Client: How does an antibody cover a greasy surface that is also dotted with charge? The site on this RTX toxin-activating lysine-acyltransferase from Saccharospirillaceae mixes phenylalanine, leucine and isoleucine with arginine, lysine and aspartate.
Target: MNTDINSPLAPVPVPQNGQLNLFVALGIVTDLCINHGDYHQLSIEKLIARVLPALQAGQVHIVFDPQSRPLGFASWVLADDNLHAQLTQTPSLAVINNASSVNNMDASNQENQYLWFVDLITPFSSPLPMFHSLKERFAGFSDAWALAGNNTEAADQPRRIW
Starting heavy and light variable domains: VH: EVQLVQSGAEVKKPGESLRISCKGSGYTFTYSLIEWVRQMPGKGLEWMGDISPSRSYKNYSPSFQGHVTISADKSISTAYLQWSSLKASDTAMYYCARSSGGWGIGFEYWGQGTLVTVSS VL: DIVMTQTPLSLPVTPGEPASISCKSSQSVSDKSDIDQILTWYLQKPGQSPQLLIYWHSNLYSGVPDRFSGSGSGTDFTLKISRVEAEDVGVYYCQNHHGYTFTFGQGTKLEIK

The predicted pose of the binder on its target:
């Protein structure tokens, strides 16, 4: 077995219509984060704590260019009325994390659900193709919000995406 | 603190090649895109294209595709704009600018410009 | 192709009075939402490089005075200055960010009369 430390890493194959396995998705997300001016400063422990729960929950959307190269990713949560009101007043990751640890807001609950993007990362290109892809994926939501500054700034203002 | 410093003014003849440069400092060069903008004498701004220095991913305006080459050398934090054969119509001020990733903040920091004059 | 049309092209203003600049994108083939086109405003003062004023339609860039504001959606956007000051003289450009590309408006020259 030969591990060639000096060889360039091979491009990761991108499934045409399939789901990525967890390790491939983690590798893609990590590579996007280490090339991002704010996210690259996270320790390995903090980076994994930031992205792995969303990956395991299937709450990550990865965008690719026409040549199937990873360009960016978004992570998201669905908020109930109470969490949405809290985020509108105090848009922070801590508010989301506290709500997630107390409430499991998944699944068959048909109450109001508000789409909030937690991470929005495009280190190599314009974010607009990612926003277009997200709008298509979340066509059932007339509105979507995000934490401004991708959770690296304290007391950010919420941003409406659409 | 963030600075983009461009190479000096150029006077050239039609048919000559030219490469102008844009050196970034005060930030990690590979974490942002470098944008190129033309301003012809007495005219407005025109976006030419950009590059992600991290991966050399490039986008060109359709008006400039095939007419210029954008490149970068991340080891010296420098982006380049290059012509293989200049035309008189290439006479203009050329700016580089840094755009942030993520939220589409636009072109936050601009170089001082490089005046290119192409005449017989 | 997207064309950005600014009106007016020349805007003489008395100091202390408001100013308003319109920026409209051409009727594109796009039927998509407001996120397909993101609008940004720049000021180029005489003899200087452009400087960022407003991004993503209405967000004021750090250090820009709050007398500047942006509004609009879809294809119609407006930059307003509540009270023009002498330092506001220059050419104002809107910029449409769409897909991987950008398109500038032709510019609006603001001048003191």
């Amino acid at each position: 077995m030969n591990t060639d430390i000096n060889s360039p890493l091979a491009p990761v194959p991108v499934p045409q219509n399939g789901q990525l396995n967890l390790f491939v998705a983690l590798g893609i997300v990590t590579d996007l984060c280490i090339n991002h001016g704010d996210y690259h400063q996270l320790s390995i422990e903090k980076l994994i704590a930031r992205v792995l729960p969303a990956l395991q929950a299937g709450q990550v959307h990865i965008v690719f260019d026409p040549q199937s190269r990873p360009l960016g990713f978004a992570s998201w949560v669905l908020a109930d009325d109470n969490l949405h009101a809290q985020l509108t007043q105090t848009p922070s990751l801590a508010v989301i994390n506290n709500a997630s640890s107390v409430n499991n807001m998944d699944a068959s609950n048909q109450e109001n659900q508000y789409l909030w993007f937690v991470d929005l990362i495009t280190p190599f290109s314009s974010p607009l193709p990612m926003f277009h892809s997200l709008k298509e994926r979340f066509a059932g939501f007339s509105d979507a919000w995000a934490l401004a500054g991708n959770n690296t700034e304290a007391a950010d203002q919420p941003r409406r995406i659409w | 603190e963030v600075q983009l410093v461009q190479s000096g003014a150029e006077v050239k003849k039609p048919g000559e090649s030219l490469r102008i440069s844009c050196k970034g400092s005060g930030y990690t060069f590979t974490y942002s895109l470098i944008e190129w903008v033309r301003q012809m004498p007495g005219k407005g701004l025109e976006w030419m294209g950009d590059i992600s220095p991290s991966r050399s991913y490039k986008n060109y305006s359709p008006s400039f595709q095939g007419h210029v080459t954008i490149s970068a050398d991340k080891s010296i934090s420098t982006a380049y704009l290059q012509w293989s054969s200049l035309k008189a119509s290439d006479t203009a001020m050329y700016y580089c600018a840094r755009s942030s990733g993520g939220w589409g903040i636009g072109f936050e920091y601009w170089g001082q410009g490089t005046l290119v004059t192409v005449s017989s | 192709d997207i064309v950005m049309t600014q009106t007016p092209l020349s805007l003489p203003v008395t100091p202390g009075e408001p100013a308003s600049i319109s920026c409209k994108s051409s009727q594109s083939v796009s039927d998509k939402s407001d996120i397909d086109q993101i609008l940004t405003w720049y000021l180029q003062k005489p003899g200087q490089s452009p400087q960022l004023l407003i991004y993503w339609h209405s967000n004021l860039y750090s250090g820009v005075p709050d007398r500047f504001s942006g509004s609009g959606s879809g294809t119609d956007f407006t930059l307003k200055i509540s009270r023009v000051e002498a330092e506001d003289v220059g050419v104002y450009y809107c910029q449409n960010h769409h897909g991987y590309t950008f398109t500038f408006g032709q510019g609006t020259k603001l001048e003191i009369k």

Consultant: It needs hydrophobic side chains for the grease and opposite charges for the rest. At the start, heavy Trp103 lies across target Leu120, Ala146 and Ile161, while heavy Arg55 forms a salt bridge with target Asp31. Numbering is sequential along each chain. Structures and binding changes alike are computed by a model, not measured.

Client: The first variant carries heavy p.Gly102Asp, in CDR-H3, and light p.His57Thr, in CDR-L2. What happens?

Consultant: This pair is predicted to be harmless, neither helping nor hurting noticeably, so the baseline stays. Heavy Gly102 only skims the target, whereas Asp102 hydrogen-bonds to target His36 and to the backbone of target Thr122. However, the backbone hydrogen bond from light Gly99 to target Ser126 disappears, which may offset the gain. Light residue 57 has no lasting target contact either way.

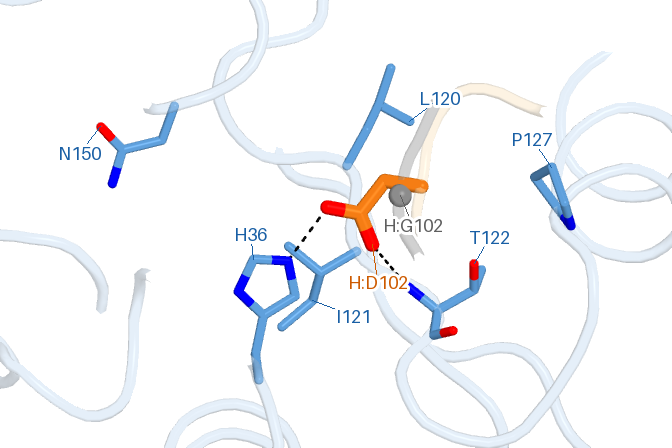
Heavy p.Gly102Asp near target His36 and Thr122, with the old side chain in gray, the new one in orange and target residues in blue. Dashes in these pictures mark polar contacts in a single prediction; the text goes by what most predictions agree on, which may be fewer bonds.

Client: Next, on the same baseline, come heavy p.Leu33Phe in CDR-H1, p.Ser54Asp in CDR-H2 and p.Gly101Ala in CDR-H3.

Consultant: Together they are predicted to be strongly harmful, and the baseline stays. Before the change, Leu33 rests on target Ser125, Ser54 hydrogen-bonds to target Asn35 and touches target Phe124, and Gly101 sits near target Thr122. The model finds no reliable placement for the variant, so its new contacts can't be read. Added bulk at 33 and 101 may fit poorly, but nothing here separates the three mutations.

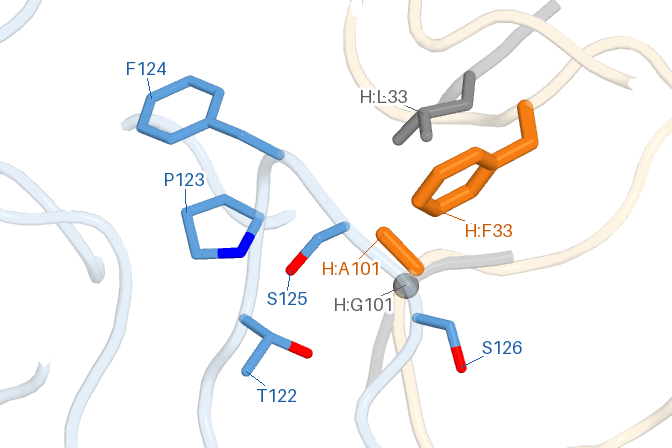
Heavy p.Leu33Phe and p.Gly101Ala beside target Thr122, Phe124 and Ser125.

Client: What about heavy p.Arg55Gln in CDR-H2, heavy p.Gly102Tyr in CDR-H3 and light p.Gly99Asn in CDR-L3?

Consultant: That variant is predicted to impair binding severely; it is not carried forward. Arg55 pairs with target Asp31 and lies against target Phe124. Glutamine has no charge, so it cannot keep that salt bridge, a likely part of the loss. Gly102 has only marginal contacts, and light Gly99 offers a backbone hydrogen bond to target Ser126. With no trustworthy pose for the variant, the individual shares remain unknown.

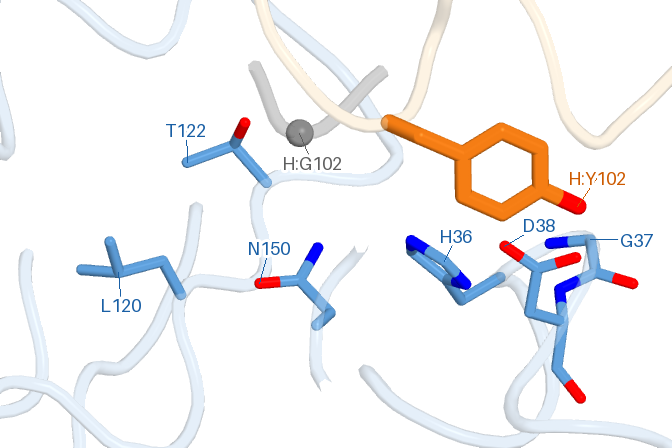
Heavy p.Gly102Tyr laid onto the earlier design's pose, near target His36, Leu120 and Thr122.

Client: Now two in CDR-L1: light p.Ser33Tyr and light p.Ile38Leu.

Consultant: A large drop is predicted, making the pair harmful, and the baseline is unchanged. Ser33 sits at the edge of target Lys135, and Ile38 rests on target Leu128. Leucine is as greasy as isoleucine and similar in size, so lost hydrophobicity is no explanation. The variant's placement is too uncertain to show what goes wrong.

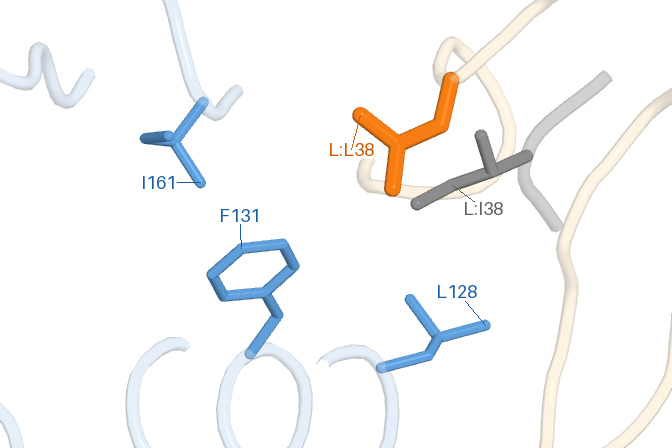
Light p.Ile38Leu near target Leu128, Phe131 and Ile161.

Client: Heavy p.Gly101Asn and heavy p.Trp103Tyr, both in CDR-H3, go onto the same baseline. Does tyrosine replace tryptophan well?

Consultant: Not in this prediction: the variant is harmful, and the baseline holds. Tyr103 keeps target Leu120 and Arg159, including the backbone hydrogen bond to Arg159, but loses target Ala146, Asn150 and Ile161. The smaller aromatic ring probably covers less of the greasy surface. Asn101, like Gly101, merely approaches target Thr122. Light Ile35 also trades target Ile161 for His132.

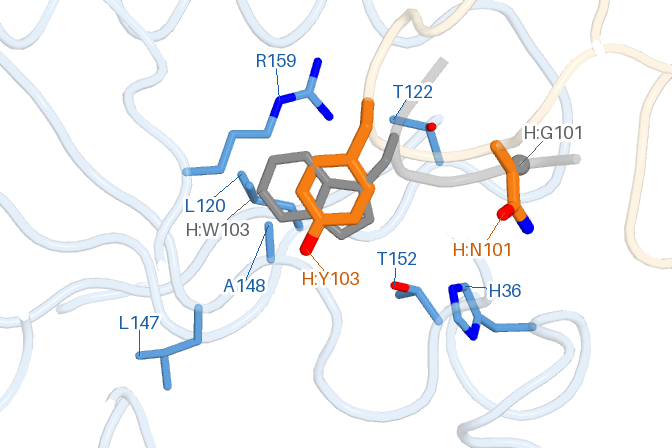
Heavy p.Trp103Tyr and p.Gly101Asn around target Leu120, Thr122 and Arg159.

Client: Consider heavy p.Ser52Ala in CDR-H2 with heavy p.Ser99Leu in CDR-H3.

Consultant: These are predicted to improve binding, and the variant becomes the new baseline. Ala52 still lies against target Phe124, as Ser52 does. Leu99 gains target Ser126, where Ser99 touches nothing, and nearby heavy Ile105 now meets target Pro127 and Leu128. The extra hydrophobic contact likely outweighs several losses: the Ser54 hydrogen bond to target Asn35, light Ile35 on target Ile161 and light Trp56 on target Arg159. The two mutations' contributions can't be separated.

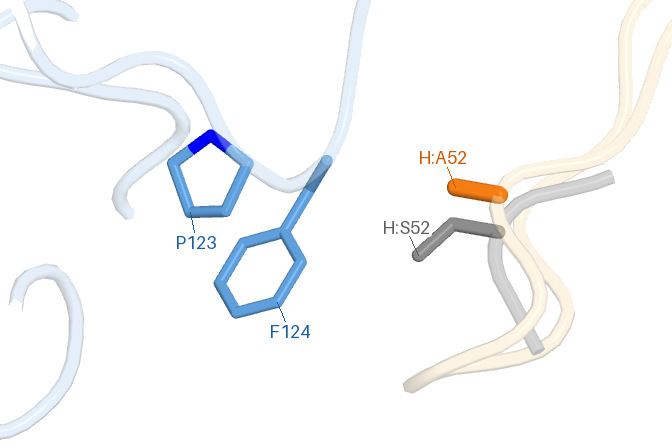
Heavy p.Ser52Ala facing target Pro123 and Phe124.

Client: On this new baseline, what do heavy p.Tyr57Gln in CDR-H2 and light p.Ile35Arg and p.Asp36Gln in CDR-L1 do?

Consultant: The trio is predicted to be harmful, so it is dropped. Tyr57 covers target Arg69, Leu71 and Phe124; Gln57 only grazes Phe124. Light Ile35 rests on target Phe131 and Lys135, but Arg35 contacts neither, perhaps because its positive charge is repelled by Lys135. Light Asp36 hydrogen-bonds to target His132 through its side chain, Gln36 through its backbone. The blame cannot be divided.

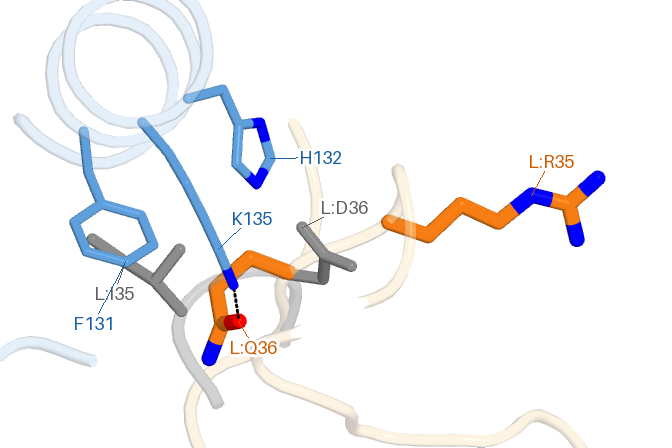
Light p.Ile35Arg and p.Asp36Gln near target Phe131, His132 and Lys135, with the old binder laid onto the new pose.

Client: Then heavy p.Ala52Val in CDR-H2, with heavy p.Leu99Phe and p.Gly102His in CDR-H3?

Consultant: Binding is predicted to be strongly impaired, and the baseline remains. Val52 keeps target Phe124, and Phe99 keeps target Ser126 while adding Pro127. His102 moves away from target Leu120 and Phe131 to hover near Asp38 and Asn150. Meanwhile heavy Ile105 loses target Pro127 and Leu128, possibly crowded out by the larger neighbors. That doesn't fully explain so large a drop.

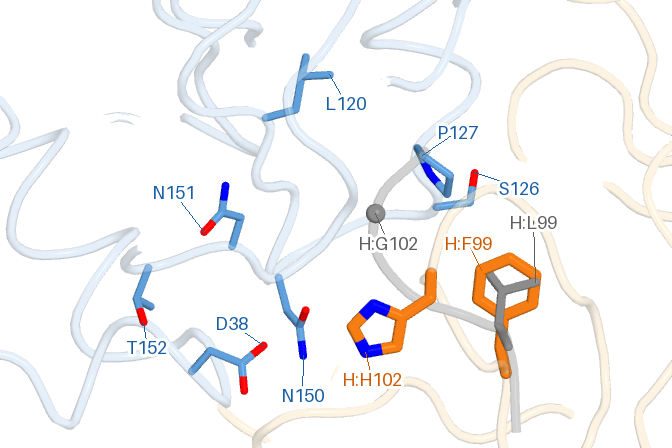
Heavy p.Gly102His and p.Leu99Phe around target Asp38, Ser126 and Pro127.

Client: Two light-chain mutations follow: p.Gln37Asn in CDR-L1 and p.Asn59Asp in CDR-L2.

Consultant: This variant is predicted to be helpful and becomes the baseline. Asn59 touches no target residue, while Asp59 forms a salt bridge with target Arg159. That pairing of opposite charges is the likeliest reason, since residue 37 makes no contact before or after. Light Trp56 does give up target Ile161.

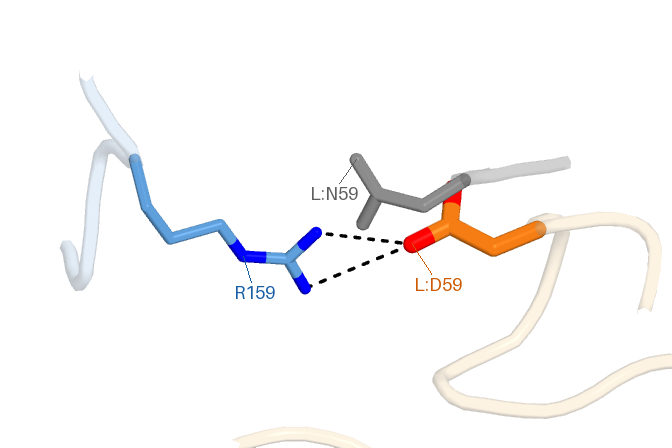
Light p.Asn59Asp facing target Arg159.

Client: How does this baseline take light p.Ser33His and p.Asp34Glu, both in CDR-L1?

Consultant: It is predicted to take them as harmless, with no real change, so neither is carried forward. His33 settles against target Lys135, which Ser33 only brushes, and Glu34 comes close to the same lysine. Elsewhere heavy Trp103 gains target Gly149, but heavy Ile105 loses target Leu128. These modest shifts may cancel.

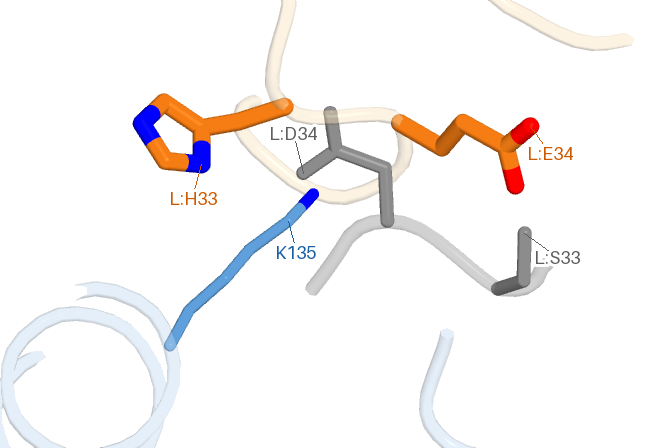
Light p.Ser33His and p.Asp34Glu near target Lys135, with the old binder laid onto the new pose.

Client: Light p.Asp34Glu returns, now with heavy p.Trp103Ser and p.Ile105Gly in CDR-H3.

Consultant: The combination is predicted to impair binding; the baseline stays. Trp103 spans target Leu120, Phe131, Ala146, Arg159 and Ile161, and Ser103 holds none of them. Ile105 rests on target Pro127 and Leu128, and Gly105 only nears Pro127. Losing so much hydrophobic surface is the probable cause, though the two heavy-chain mutations are not separated. Light residue 34 makes no firm contact either way.

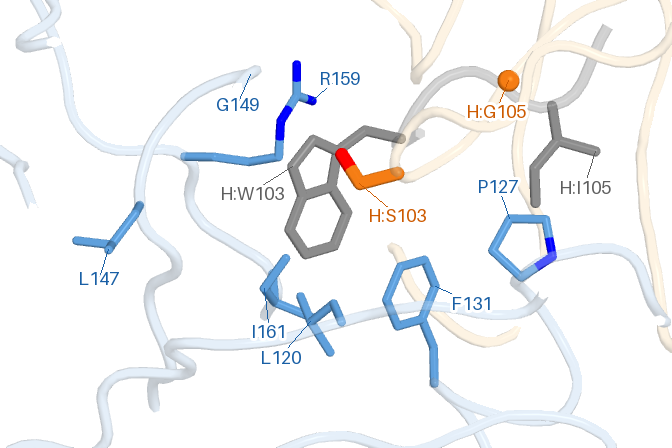
Heavy p.Trp103Ser and p.Ile105Gly near target Leu120, Pro127, Phe131 and Ile161.

Client: Heavy p.Tyr31Phe in CDR-H1 comes with heavy p.Gly101Lys and p.Gly106Ala in CDR-H3. Does the lost hydroxyl matter?

Consultant: Apparently not: the variant is predicted to improve binding and is the new baseline. In the previous baseline Tyr31 makes only packing contacts, with target Asn35, His36, Gly37 and His40, and Phe31 keeps all four. Removing a hydroxyl without a hydrogen bond there likely costs little. Lys101 just reaches target Gly37, and Ala106 touches nothing. The whole pose shifts: heavy Trp103 gains target Leu134 but loses Arg159, and light Ile35 gains a backbone-to-backbone hydrogen bond with target Ile161. The source of the gain is therefore unresolved.

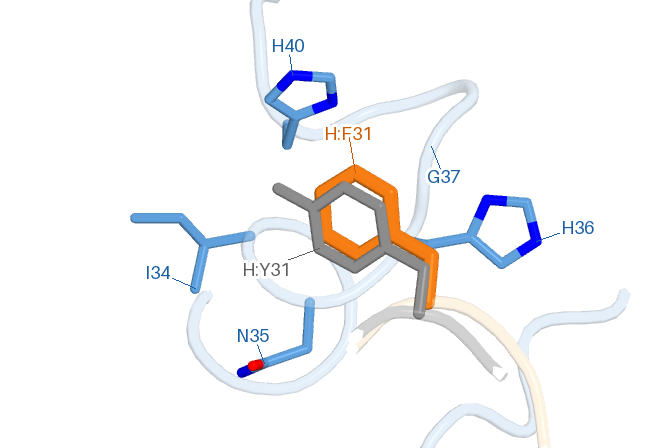
Heavy p.Tyr31Phe among target Asn35, His36, Gly37 and His40.

Client: On that baseline, what about heavy p.Tyr57Lys in CDR-H2 and heavy p.Leu99Val in CDR-H3?

Consultant: They are predicted to be very harmful together, and are not kept. Lys57 gives up target Arg69 and Leu71, staying only near Phe124 and Ser125. Val99 loses target Ser126. Heavy Arg55 also leaves target Asp31 and ends up near the like-charged Arg69. Another positive charge in this area is probably unwelcome, and a new salt bridge from heavy Lys101 to target Asp38 doesn't rescue the variant.

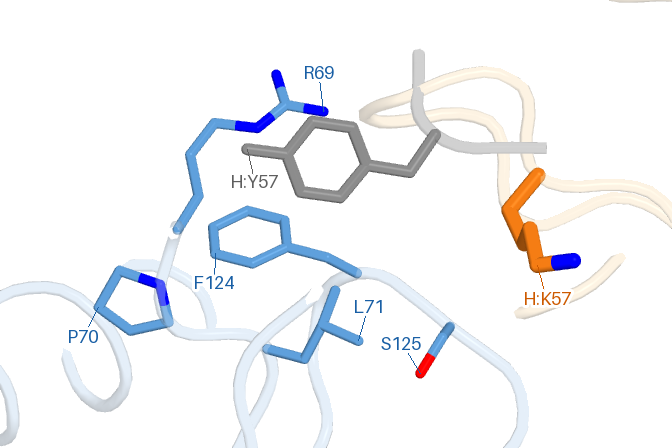
Heavy p.Tyr57Lys near target Arg69, Leu71 and Phe124.

Client: And heavy p.Leu99Val with light p.Ile35Val in CDR-L1?

Consultant: That pair is predicted to be harmful too, so the baseline stands. Val99 again misses target Ser126. Val35 keeps target Phe131 and Ile161 but loses Lys135, Trp162 and the backbone hydrogen bond to Ile161. Shorter side chains probably reach less of the surface. Light His97 gains a hydrogen bond to target Ser126, yet heavy Trp103 loses target Phe117 and Leu134.

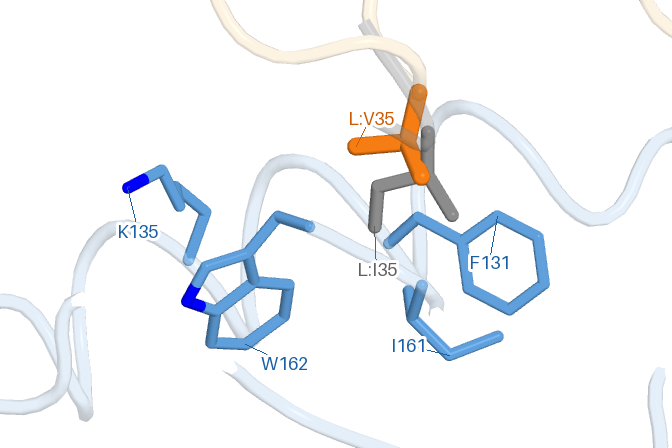
Light p.Ile35Val beside target Phe131, Lys135, Ile161 and Trp162.

Client: Which design finishes best?

Consultant: The one with heavy Phe31, Ala52, Leu99, Lys101 and Ala106 and light Asn37 and Asp59. It is predicted to bind far better than the start.
Final heavy and light variable domains: VH: EVQLVQSGAEVKKPGESLRISCKGSGYTFTFSLIEWVRQMPGKGLEWMGDIAPSRSYKNYSPSFQGHVTISADKSISTAYLQWSSLKASDTAMYYCARLSKGWGIAFEYWGQGTLVTVSS VL: DIVMTQTPLSLPVTPGEPASISCKSSQSVSDKSDIDNILTWYLQKPGQSPQLLIYWHSDLYSGVPDRFSGSGSGTDFTLKISRVEAEDVGVYYCQNHHGYTFTFGQGTKLEIK

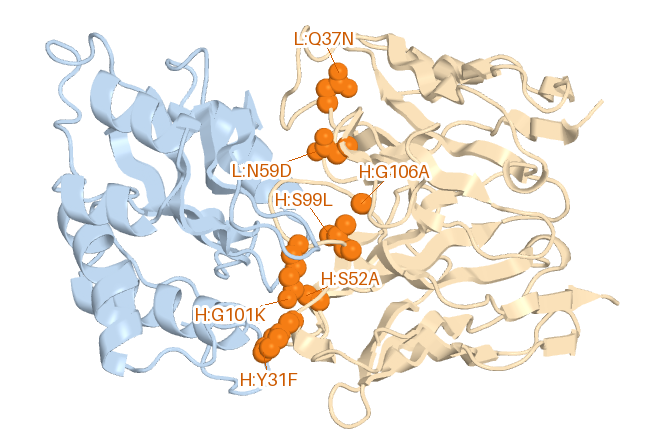
The whole final complex, with the target in pale blue, the antibody in pale orange and side chains that differ from the start as orange spheres.

Client: So what does this target want from a binder?

Consultant: The predictions favor a broad hydrophobic core framed by matched charges. Heavy Trp103 is central: both tyrosine and serine there accompany losses. Heavy Ile105 and light Ile35 suit the same greasy surface, and arginine or valine at light 35 appears only in harmful variants. Heavy 99 seems to favor leucine over valine or phenylalanine, though never tested alone. Heavy Tyr57 should stay aromatic, since glutamine and lysine both lose target Arg69 and Leu71. Heavy 31 accepts phenylalanine.

For charge, keep heavy Arg55 opposite target Asp31 and light Asp59 opposite target Arg159. Avoid positive side chains near target Arg69 or Lys135, and be wary of added bulk at heavy 33, 52 and 102, where the evidence comes only from combined mutations.